# Reshaping a minibinder against MraZ

An arginine projects from a helix of the bacterial transcriptional regulator MraZ, beside a proline and an alanine. From there the binding site runs across β-strands that present an isoleucine, a glutamate and further arginines.

The target sequence: MVGVSRYIGEAQTIIDAKNRITLPAKFRGRLPVSPDGSILLYVMPGPEIPCLEVFDMVSGERRIAELTGEAGLPGPEQLKRQSLLGMMELCECDKQGRILLPAKHVTWAKLKGEVRVSGRGDRLLLYCAEEVKASNALLDLDDLDPGQIAKLYEAAKIQGSKAVSG

The starting minibinder, 81 residues long: MSRKERVFLRFKEIMDKAAKKYKMKVVNAEQLENLVEYILENKKTGESVVSTIEKKGDKFVVDFDAIGDFDELKEKVKALE

Predicted complex (target, then binder):
């Protein structure tokens, strides 16, 4: 099993006043379990919008290795990566899928009430739709027209083209 | 209709009626192959219910977690085990 965690689709959940969130059942069944029976998740602020990124044990360790940046990135870039590592927290998920989120992360991501959980391949994204709509940074299929969807497909293809021009 | 399908349908009926009775929004109502999940919330009162029913082999297992007084609802869904 080549360390690929595959979270896709979306679901809704809630966060309570004590910062406990219930991870939807569709995602819970895919979480790796530690040898001691615990389910551990790495949580950190997401980029550019008020959201949290959630990684399982496998993808979280890979994310840590990426941010450590041992190959080819000394100096100021490494300092930025180290700052991101300092924002990462380890949270335990109980048998019912409940996660107690750090208050600083809940505040950063502006999580309150209904929370959308979105699969992003190797991670989950937690956000409140109302906070993200105000930023116009995150696309919701309910809000997309065919032209916007076509642009997403073009953007997915363009990533390799820019490397050619070097 | 299989026994699993009848039990899952009954669970969904109980939770949909509960949402109406307790004036709660159905935040999530999802069915997977061997599991049904409901998440209910009343934003005004802060009450909530998270409940699942899962087929594990020949048995059904109900999980129920709530903020507020939902003992009657809990008994109804536990009866499906």
């Amino acid at each position: 099993m080549v360390g690929v965690s595959r979270y896709i689709g979306e679901a809704q959940t809630i966060i309570d006043a004590k910062n406990r969130i219930t991870l939807p059942a569709k995602f819970r069944g895919r979480l790796p379990v530690s040898p001691d029976g615990s389910i551990l998740l790495y949580v950190m602020p997401g980029p550019e919008i008020p959201c949290l990124e959630v990684f399982d044990m496998v993808s979280g360790e890979r994310r840590i290795a990426e941010l450590t940046g041992e190959a080819g990135l000394p100096g100021p870039e490494q300092l930025k990566r180290q700052s991101l590592l300092g924002m990462m927290e380890l949270c335990e998920c109980d048998k019912q899928g409940r996660i107690l989120l750090p208050a600083k992360h809940v505040t950063w991501a502006k999580l309150k009430g209904e929370v959308r959980v979105s699969g992003r391949g190797d991670r989950l994204l937690l956000y409140c739709a109302e906070e993200v709509k105000a930023s116009n940074a995150l696309l919701d299929l309910d809000d997309l027209d065919p032209g916007q969807i076509a642009k997403l497909y073009e953007a997915a293809k363009i990533q390799g083209s820019k490397a050619v021009s070097g | 209709m299989s026994r699993k399908e009848r039990v899952f349908l009954r669970f969904k009926e109980i939770m949909d009626k509960a949402a109406k009775k307790y004036k709660m929004k159905v935040v999530n109502a999802e069915q997977l192959e061997n599991l049904v999940e409901y998440i209910l919330e009343n934003k005004k009162t802060g009450e909530s219910v998270v409940s699942t029913i899962e087929k594990k082999g020949d048995k059904f297992v109900v999980d129920f977690d709530a903020i507020g007084d939902f003992d009657e609802l809990k008994e109804k869904v536990k009866a499906l085990e």

Every structure and outcome here is computed, so each verdict comes from a prediction and none from an assay.

The binder meets MraZ with its own strands. Its Val27 and Ile39 lie against the target's Thr13 and Ile14, while its Lys25, Glu30, Glu37 and Asp65 pair with the target's Glu114, Lys26, Arg28 and Arg98, respectively. Each mutant is compared with the parent sequence, meaning the best design up to that point.

## Tryptophan in place of Leu32

Leu32, on the binder's first strand, rests against the target's helical Ala25 and Lys26. Tryptophan here is expected to hurt. The indole keeps Lys26 but loses Ala25, and the binder's Glu30 gives up its salt bridge, so the ring may be too bulky to sit as leucine does.

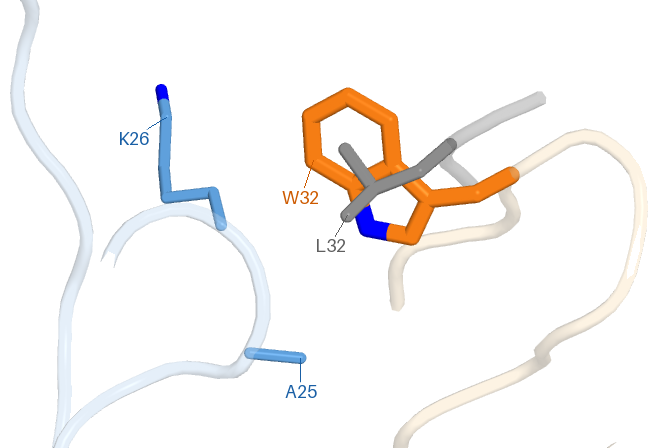
Tryptophan (orange) in place of Leu32 (gray), with the target's Ala25 and Lys26 in blue. Throughout, dashed lines are the polar contacts of just the one model drawn; the discussion ignores those that don't recur across predictions.

## Tyrosine in place of Glu37

Glu37, on the second strand, touches the target's Pro24 and Ala25, hydrogen-bonds to the Ala25 backbone and pairs with Arg28. With tyrosine, the modelled interaction gets much weaker. No reliable pose emerges, plausibly because a large neutral ring cannot reproduce the carboxylate's fit against the helix.

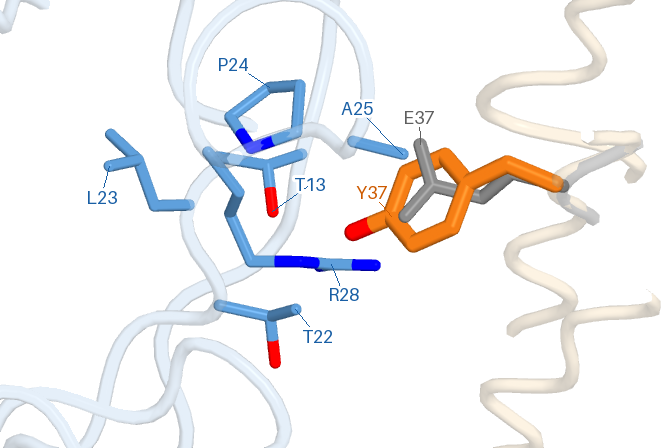
Tyrosine in place of Glu37, laid onto the parent's pose near the target's Pro24, Ala25 and Arg28.

## Glutamine in place of Leu32, tryptophan in place of Asp65

This mutant changes both the leucine against the target's Ala25 and Lys26 and the fourth-strand aspartate paired with its Arg98. It comes out far behind in the prediction, and the binder cannot be placed with confidence. Losing either a nonpolar contact or a charge pair could be responsible.

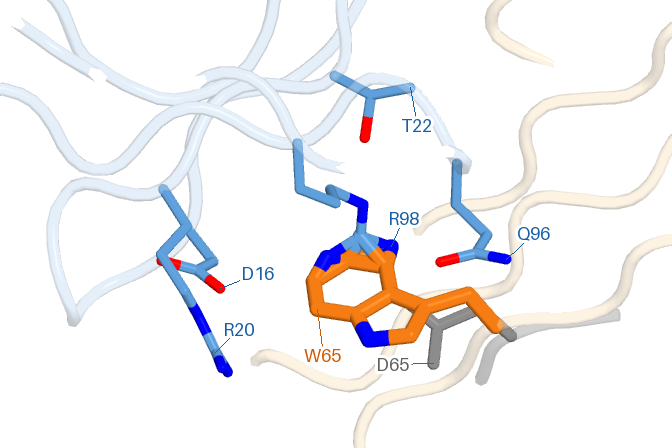
Tryptophan in place of Asp65, near the target's Asp16, Arg20 and Arg98.

## Tyrosine in place of Glu41

Glu41, on the second strand, touches the target's Ile14 and sits close to the like charge of Glu114. Tyrosine comes out ahead in the prediction and joins the parent sequence. The ring keeps Ile14 and also reaches Gly113. The substitution probably relieves repulsion while covering a nonpolar surface that suits a ring better than a carboxylate.

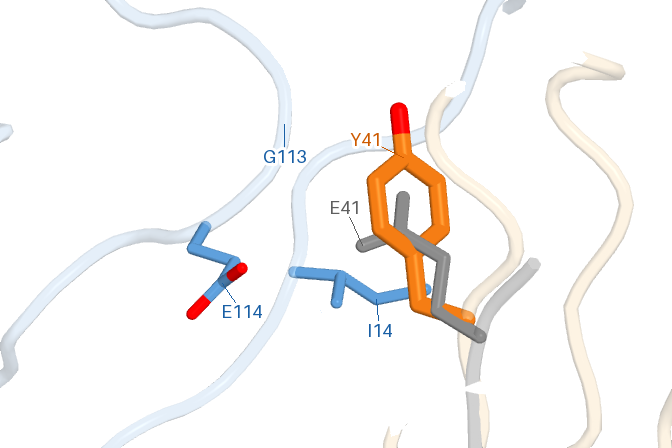
Tyrosine in place of Glu41, with the target's Ile14, Gly113 and Glu114.

## Glutamates in place of Lys59 and Lys76

Neither Lys59, on the binder's fourth strand, nor Lys76, on its second helix, has a lasting contact with MraZ. Reversing both charges leaves the prediction about level, and the lysines stay. The glutamates also find no partner, which suggests that charge at these positions matters little to the interface.

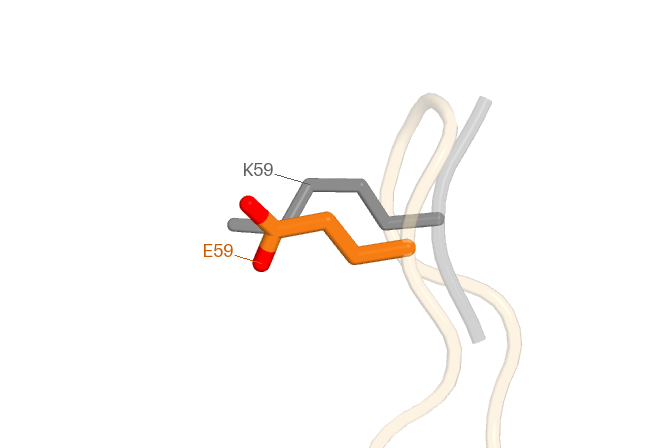
Glutamate in place of Lys59, with no target residue near enough to draw.

## Aspartate in place of Glu30, tyrosine in place of Leu32

Both original first-strand residues touch the target's Lys26, and Leu32 also meets Ala25. The modelled interaction is essentially unchanged, so the pair is not kept. Tyr32 preserves leucine's contacts and hydrogen-bonds to the Lys26 backbone, whereas Asp30 disengages. Elsewhere, the binder's Asp63 and Ile67 pick up the target's Arg98 and Lys18. Gains and losses may cancel.

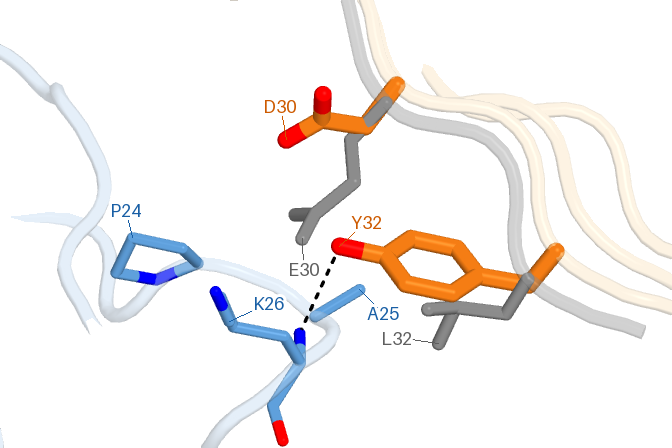
Tyrosine in place of Leu32 and aspartate in place of Glu30, with the target's Pro24, Ala25 and Lys26.

## Valine in place of Glu37, isoleucine in place of Val50

Glu37 holds the target's Pro24, Ala25 and Arg28, while Val50, on the third strand, only grazes Thr22 and Arg98. Together these substitutions are expected to hurt. Ile50 settles against the target's Ile14 and Thr22, but Val37 hardly reaches the helix, and the binder's Glu30 moves from Lys26 toward Pro24 and Ala25. The lost polar contacts of Glu37 are the likelier cause.

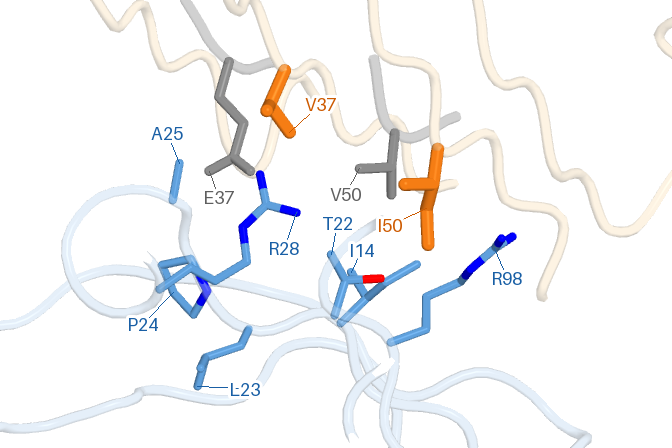
Valine in place of Glu37 and isoleucine in place of Val50, near the target's Ile14, Thr22, Ala25 and Arg28.

## Isoleucine in place of Val50

Here the valine that skims the target's Thr22 and Arg98 changes alone. The prediction scarcely moves, and valine stays. Isoleucine again meets Ile14 and Thr22, to no evident benefit, which points to Val37 as the source of the previous mutant's loss.

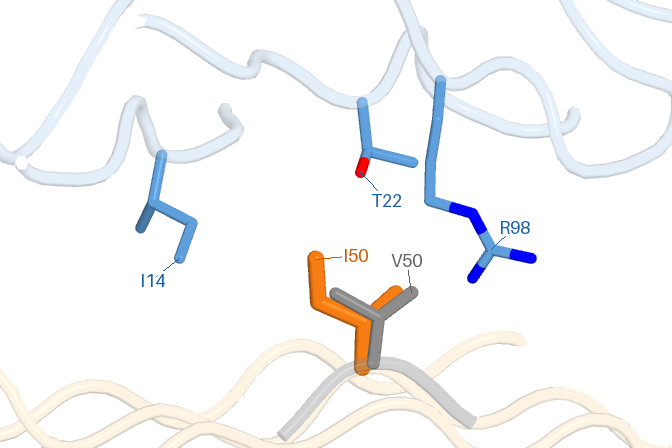
Isoleucine in place of Val50, with the target's Ile14, Thr22 and Arg98.

## Leucine in place of Asn28, aspartate in place of Glu30

On the first strand, Asn28 hydrogen-bonds to the backbone of the target's Gln12, and Glu30 leans on Lys26. The modelled interaction gets stronger, and both substitutions join Tyr41 in the parent sequence.

The contacts do not readily explain why. Leu28 just brushes the target's Gln12 and Pro24, Asp30 is at the edge of contact with Lys26, and the binder's Ile67 gains Lys18. A small adjustment in seating is possible, but neither substitution can be credited alone.

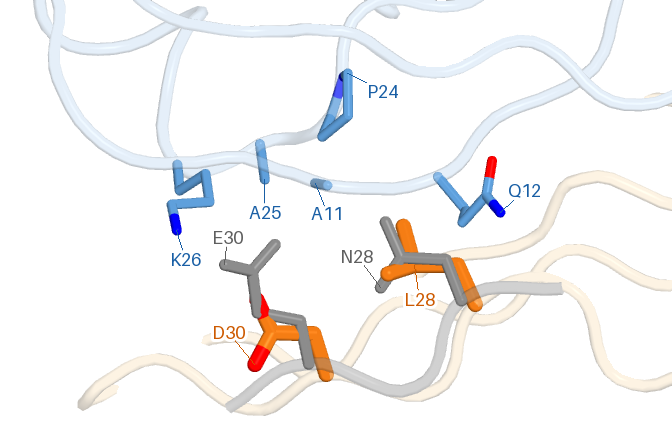
Leucine in place of Asn28 and aspartate in place of Glu30, near the target's Gln12, Pro24 and Lys26.

## Phenylalanine in place of Leu28

The newly installed leucine makes only glancing contact with the target's Gln12 and Pro24. Phenylalanine falls behind it in the prediction. The ring lies against Ala11, Gln12 and Pro24, and the binder's Ser48 reaches Ile14, but its Ile67 loses Lys18. Extra bulk here may tilt the binder at the expense of another part of the interface.

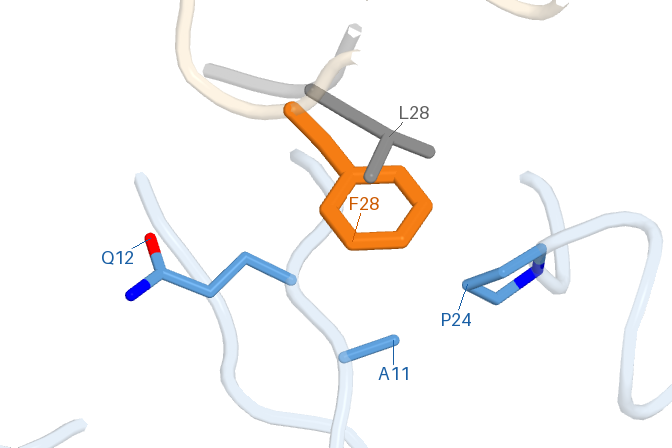
Phenylalanine in place of Leu28, with the target's Ala11, Gln12 and Pro24.

## Lysine in place of Val27

Val27, on the first strand, nestles among the target's Gln12, Thr13, Ile14 and Glu114. Lysine is expected to hurt badly, and it yields no dependable pose. Although Glu114 offers an opposite charge, this snug spot probably has no room for a long, charged side chain.

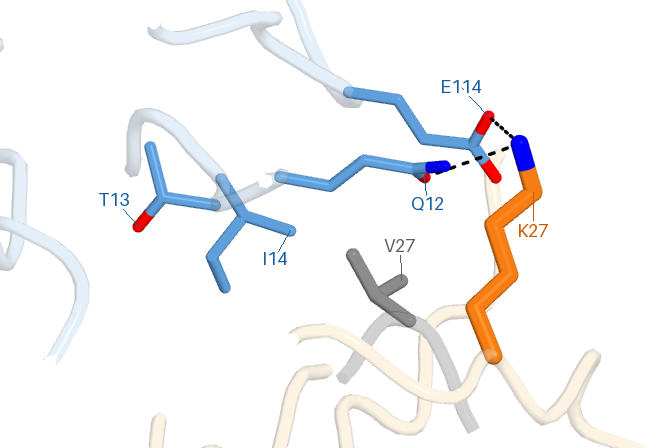
Lysine in place of Val27, with the target's Gln12, Thr13, Ile14 and Glu114.

## Tryptophan in place of Glu37

The glutamate that links the target's Ala25 backbone and Arg28 now becomes an indole. This mutant trails far behind the parent sequence in the prediction. Trp37 still touches Pro24 and Ala25, but the hydrogen bond and salt bridge are gone, and the binder's Leu32 loses Lys26. Surface contact alone apparently cannot replace the polar interactions.

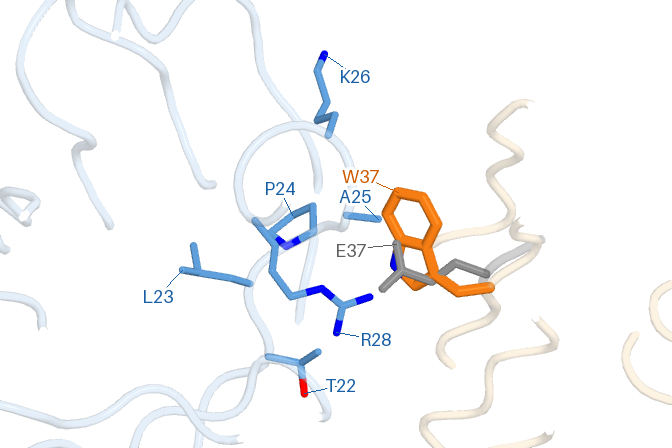
Tryptophan in place of Glu37, near the target's Pro24, Ala25, Lys26 and Arg28.

## Aspartate in place of Lys25, tyrosine in place of Glu37

Each original residue makes a salt bridge, first-strand Lys25 with the target's Glu114 and Glu37 with its Arg28. The modelled interaction weakens sharply, leaving no trustworthy placement of the binder. Aspartate could repel Glu114, but Tyr37 alone is already very damaging in the starting design, so the share due to Asp25 is unknown.

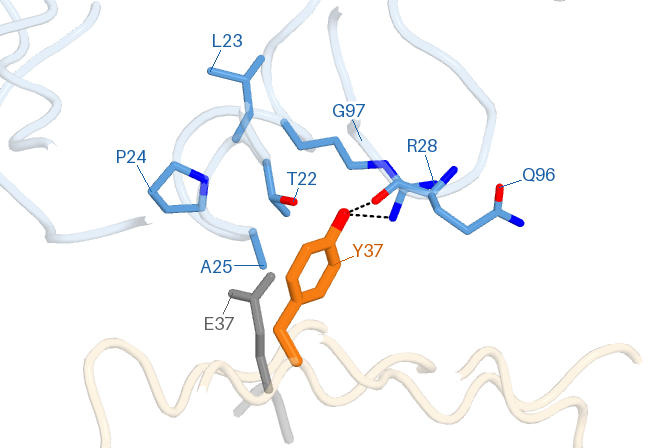
Tyrosine in place of Glu37, near the target's Pro24, Ala25, Arg28 and Gln96.

## Lysine in place of Leu32, glutamate in place of Asp65

Leu32 covers the target's Ala25 and Lys26. In the current parent sequence, Asp65 pairs with both Arg20 and Arg98 of the target, despite the nearby Asp16. The double mutant comes out behind in the prediction. Lys32 retains only a faint contact with Ala25, perhaps repelled by Lys26, and Glu65 touches Arg98 without either salt bridge. Keeping a charge need not keep its geometry, though either substitution could account for the loss.

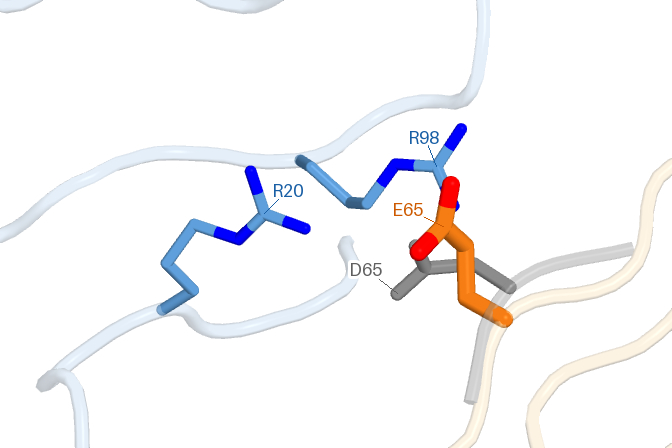
Glutamate in place of Asp65, with the target's Arg20 and Arg98.

## Lysine in place of Glu37, leucine in place of Val50

Glu37 engages the target's Pro24, Ala25 and Arg28, and Val50 now rests on Thr22. These substitutions are expected to hurt considerably. Lys37 leaves the helix for Thr22 and the Gln96 backbone, Leu50 meets Arg98, and several surrounding contacts rearrange. Reversing the charge next to Arg28 is the likely problem, although leucine may contribute.

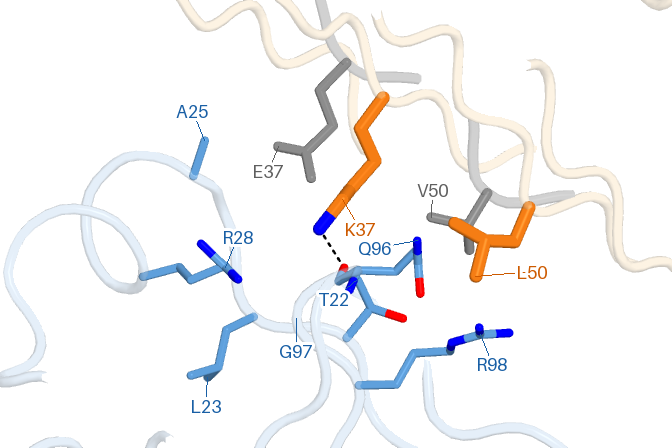
Lysine in place of Glu37 and leucine in place of Val50, near the target's Thr22, Arg28, Gln96 and Arg98.

## Glycine in place of Lys25

Lys25 lies along the target's Glu114 and pairs with its charge. With glycine, the modelled interaction gets far weaker. The pose shifts: the binder's Ala29 gains a backbone hydrogen bond to Gln12 and its Asp30 a salt bridge to Lys26, but its Val27, Leu32 and Tyr41 lose Thr13, Ala25 and Gly113, respectively. The lysine seems to hold the binder in register, and glycine may also loosen the strand.

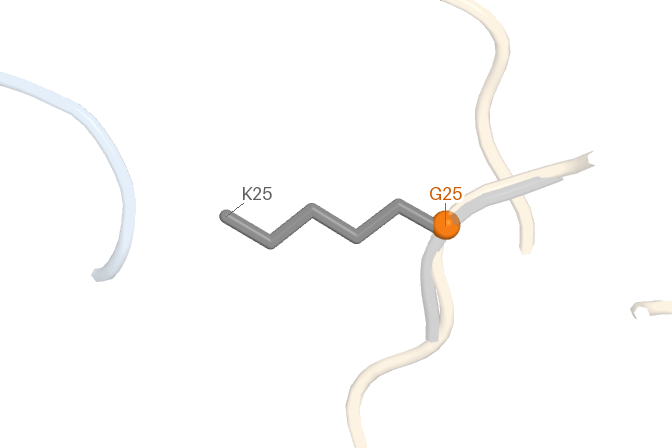
Glycine in place of Lys25, with the old binder laid onto the new pose and no target residue near enough to draw.

## Asparagine in place of Asp30

Asp30 is only marginally in touch with the target's Lys26. Its neutral counterpart makes no appreciable difference to the prediction, and aspartate stays. Asn30 has no persistent contact, so a charge here looks dispensable. The binder's Leu32 also loses Lys26, and its Glu37 and Asp65 lose their salt bridges to Arg28 and Arg98. The level outcome cautions against resting an explanation on any single modelled contact.

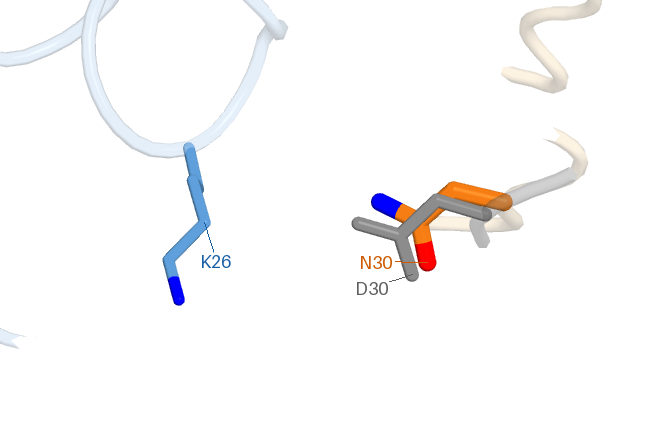
Asparagine in place of Asp30, with the target's Lys26.

## The final design and what MraZ asks of a binder

The best design carries leucine in place of Asn28, aspartate in place of Glu30 and tyrosine in place of Glu41. It comes out far ahead of the start in the prediction, with a confidently modelled interface.

Its sequence: MSRKERVFLRFKEIMDKAAKKYKMKVVLADQLENLVEYILYNKKTGESVVSTIEKKGDKFVVDFDAIGDFDELKEKVKALE

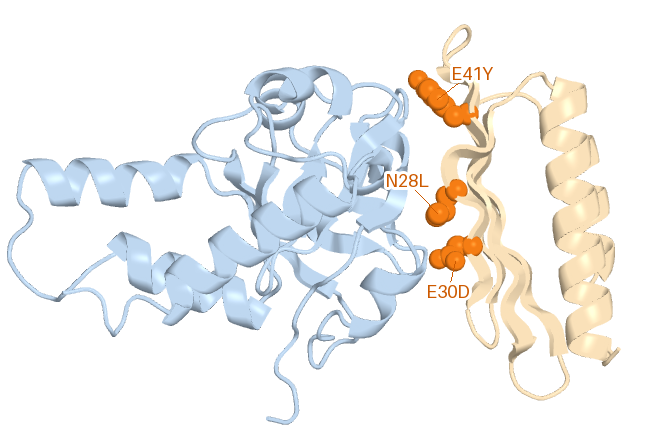
The final complex, with MraZ in pale blue, the binder in pale orange and its Leu28, Asp30 and Tyr41 side chains as orange spheres.

The predictions favor a compact nonpolar center flanked by matched charges. On the binder, Val27 and Ile39 cover the target's Thr13 and Ile14, and position 41 does better with tyrosine than with an acid beside the target's Glu114. That glutamate calls for a partner such as Lys25, while the target's Ala25 backbone and Arg28 call for Glu37. The binder's Asp63 and Asp65 complement the basic patch around Arg98, although no single substitution establishes their importance.

Binder position 32 suits leucine and tolerates tyrosine, at least alongside Asp30. Leu28 and Asp30 are favored as a pair. The predictions argue against aromatic, small nonpolar or positive residues at 37, lysine at 27 and glycine at 25. They also give no reason to add bulk simply for more contact: isoleucine at 50 is neutral, and phenylalanine at 28 and tryptophan at 32 are both expected to hurt.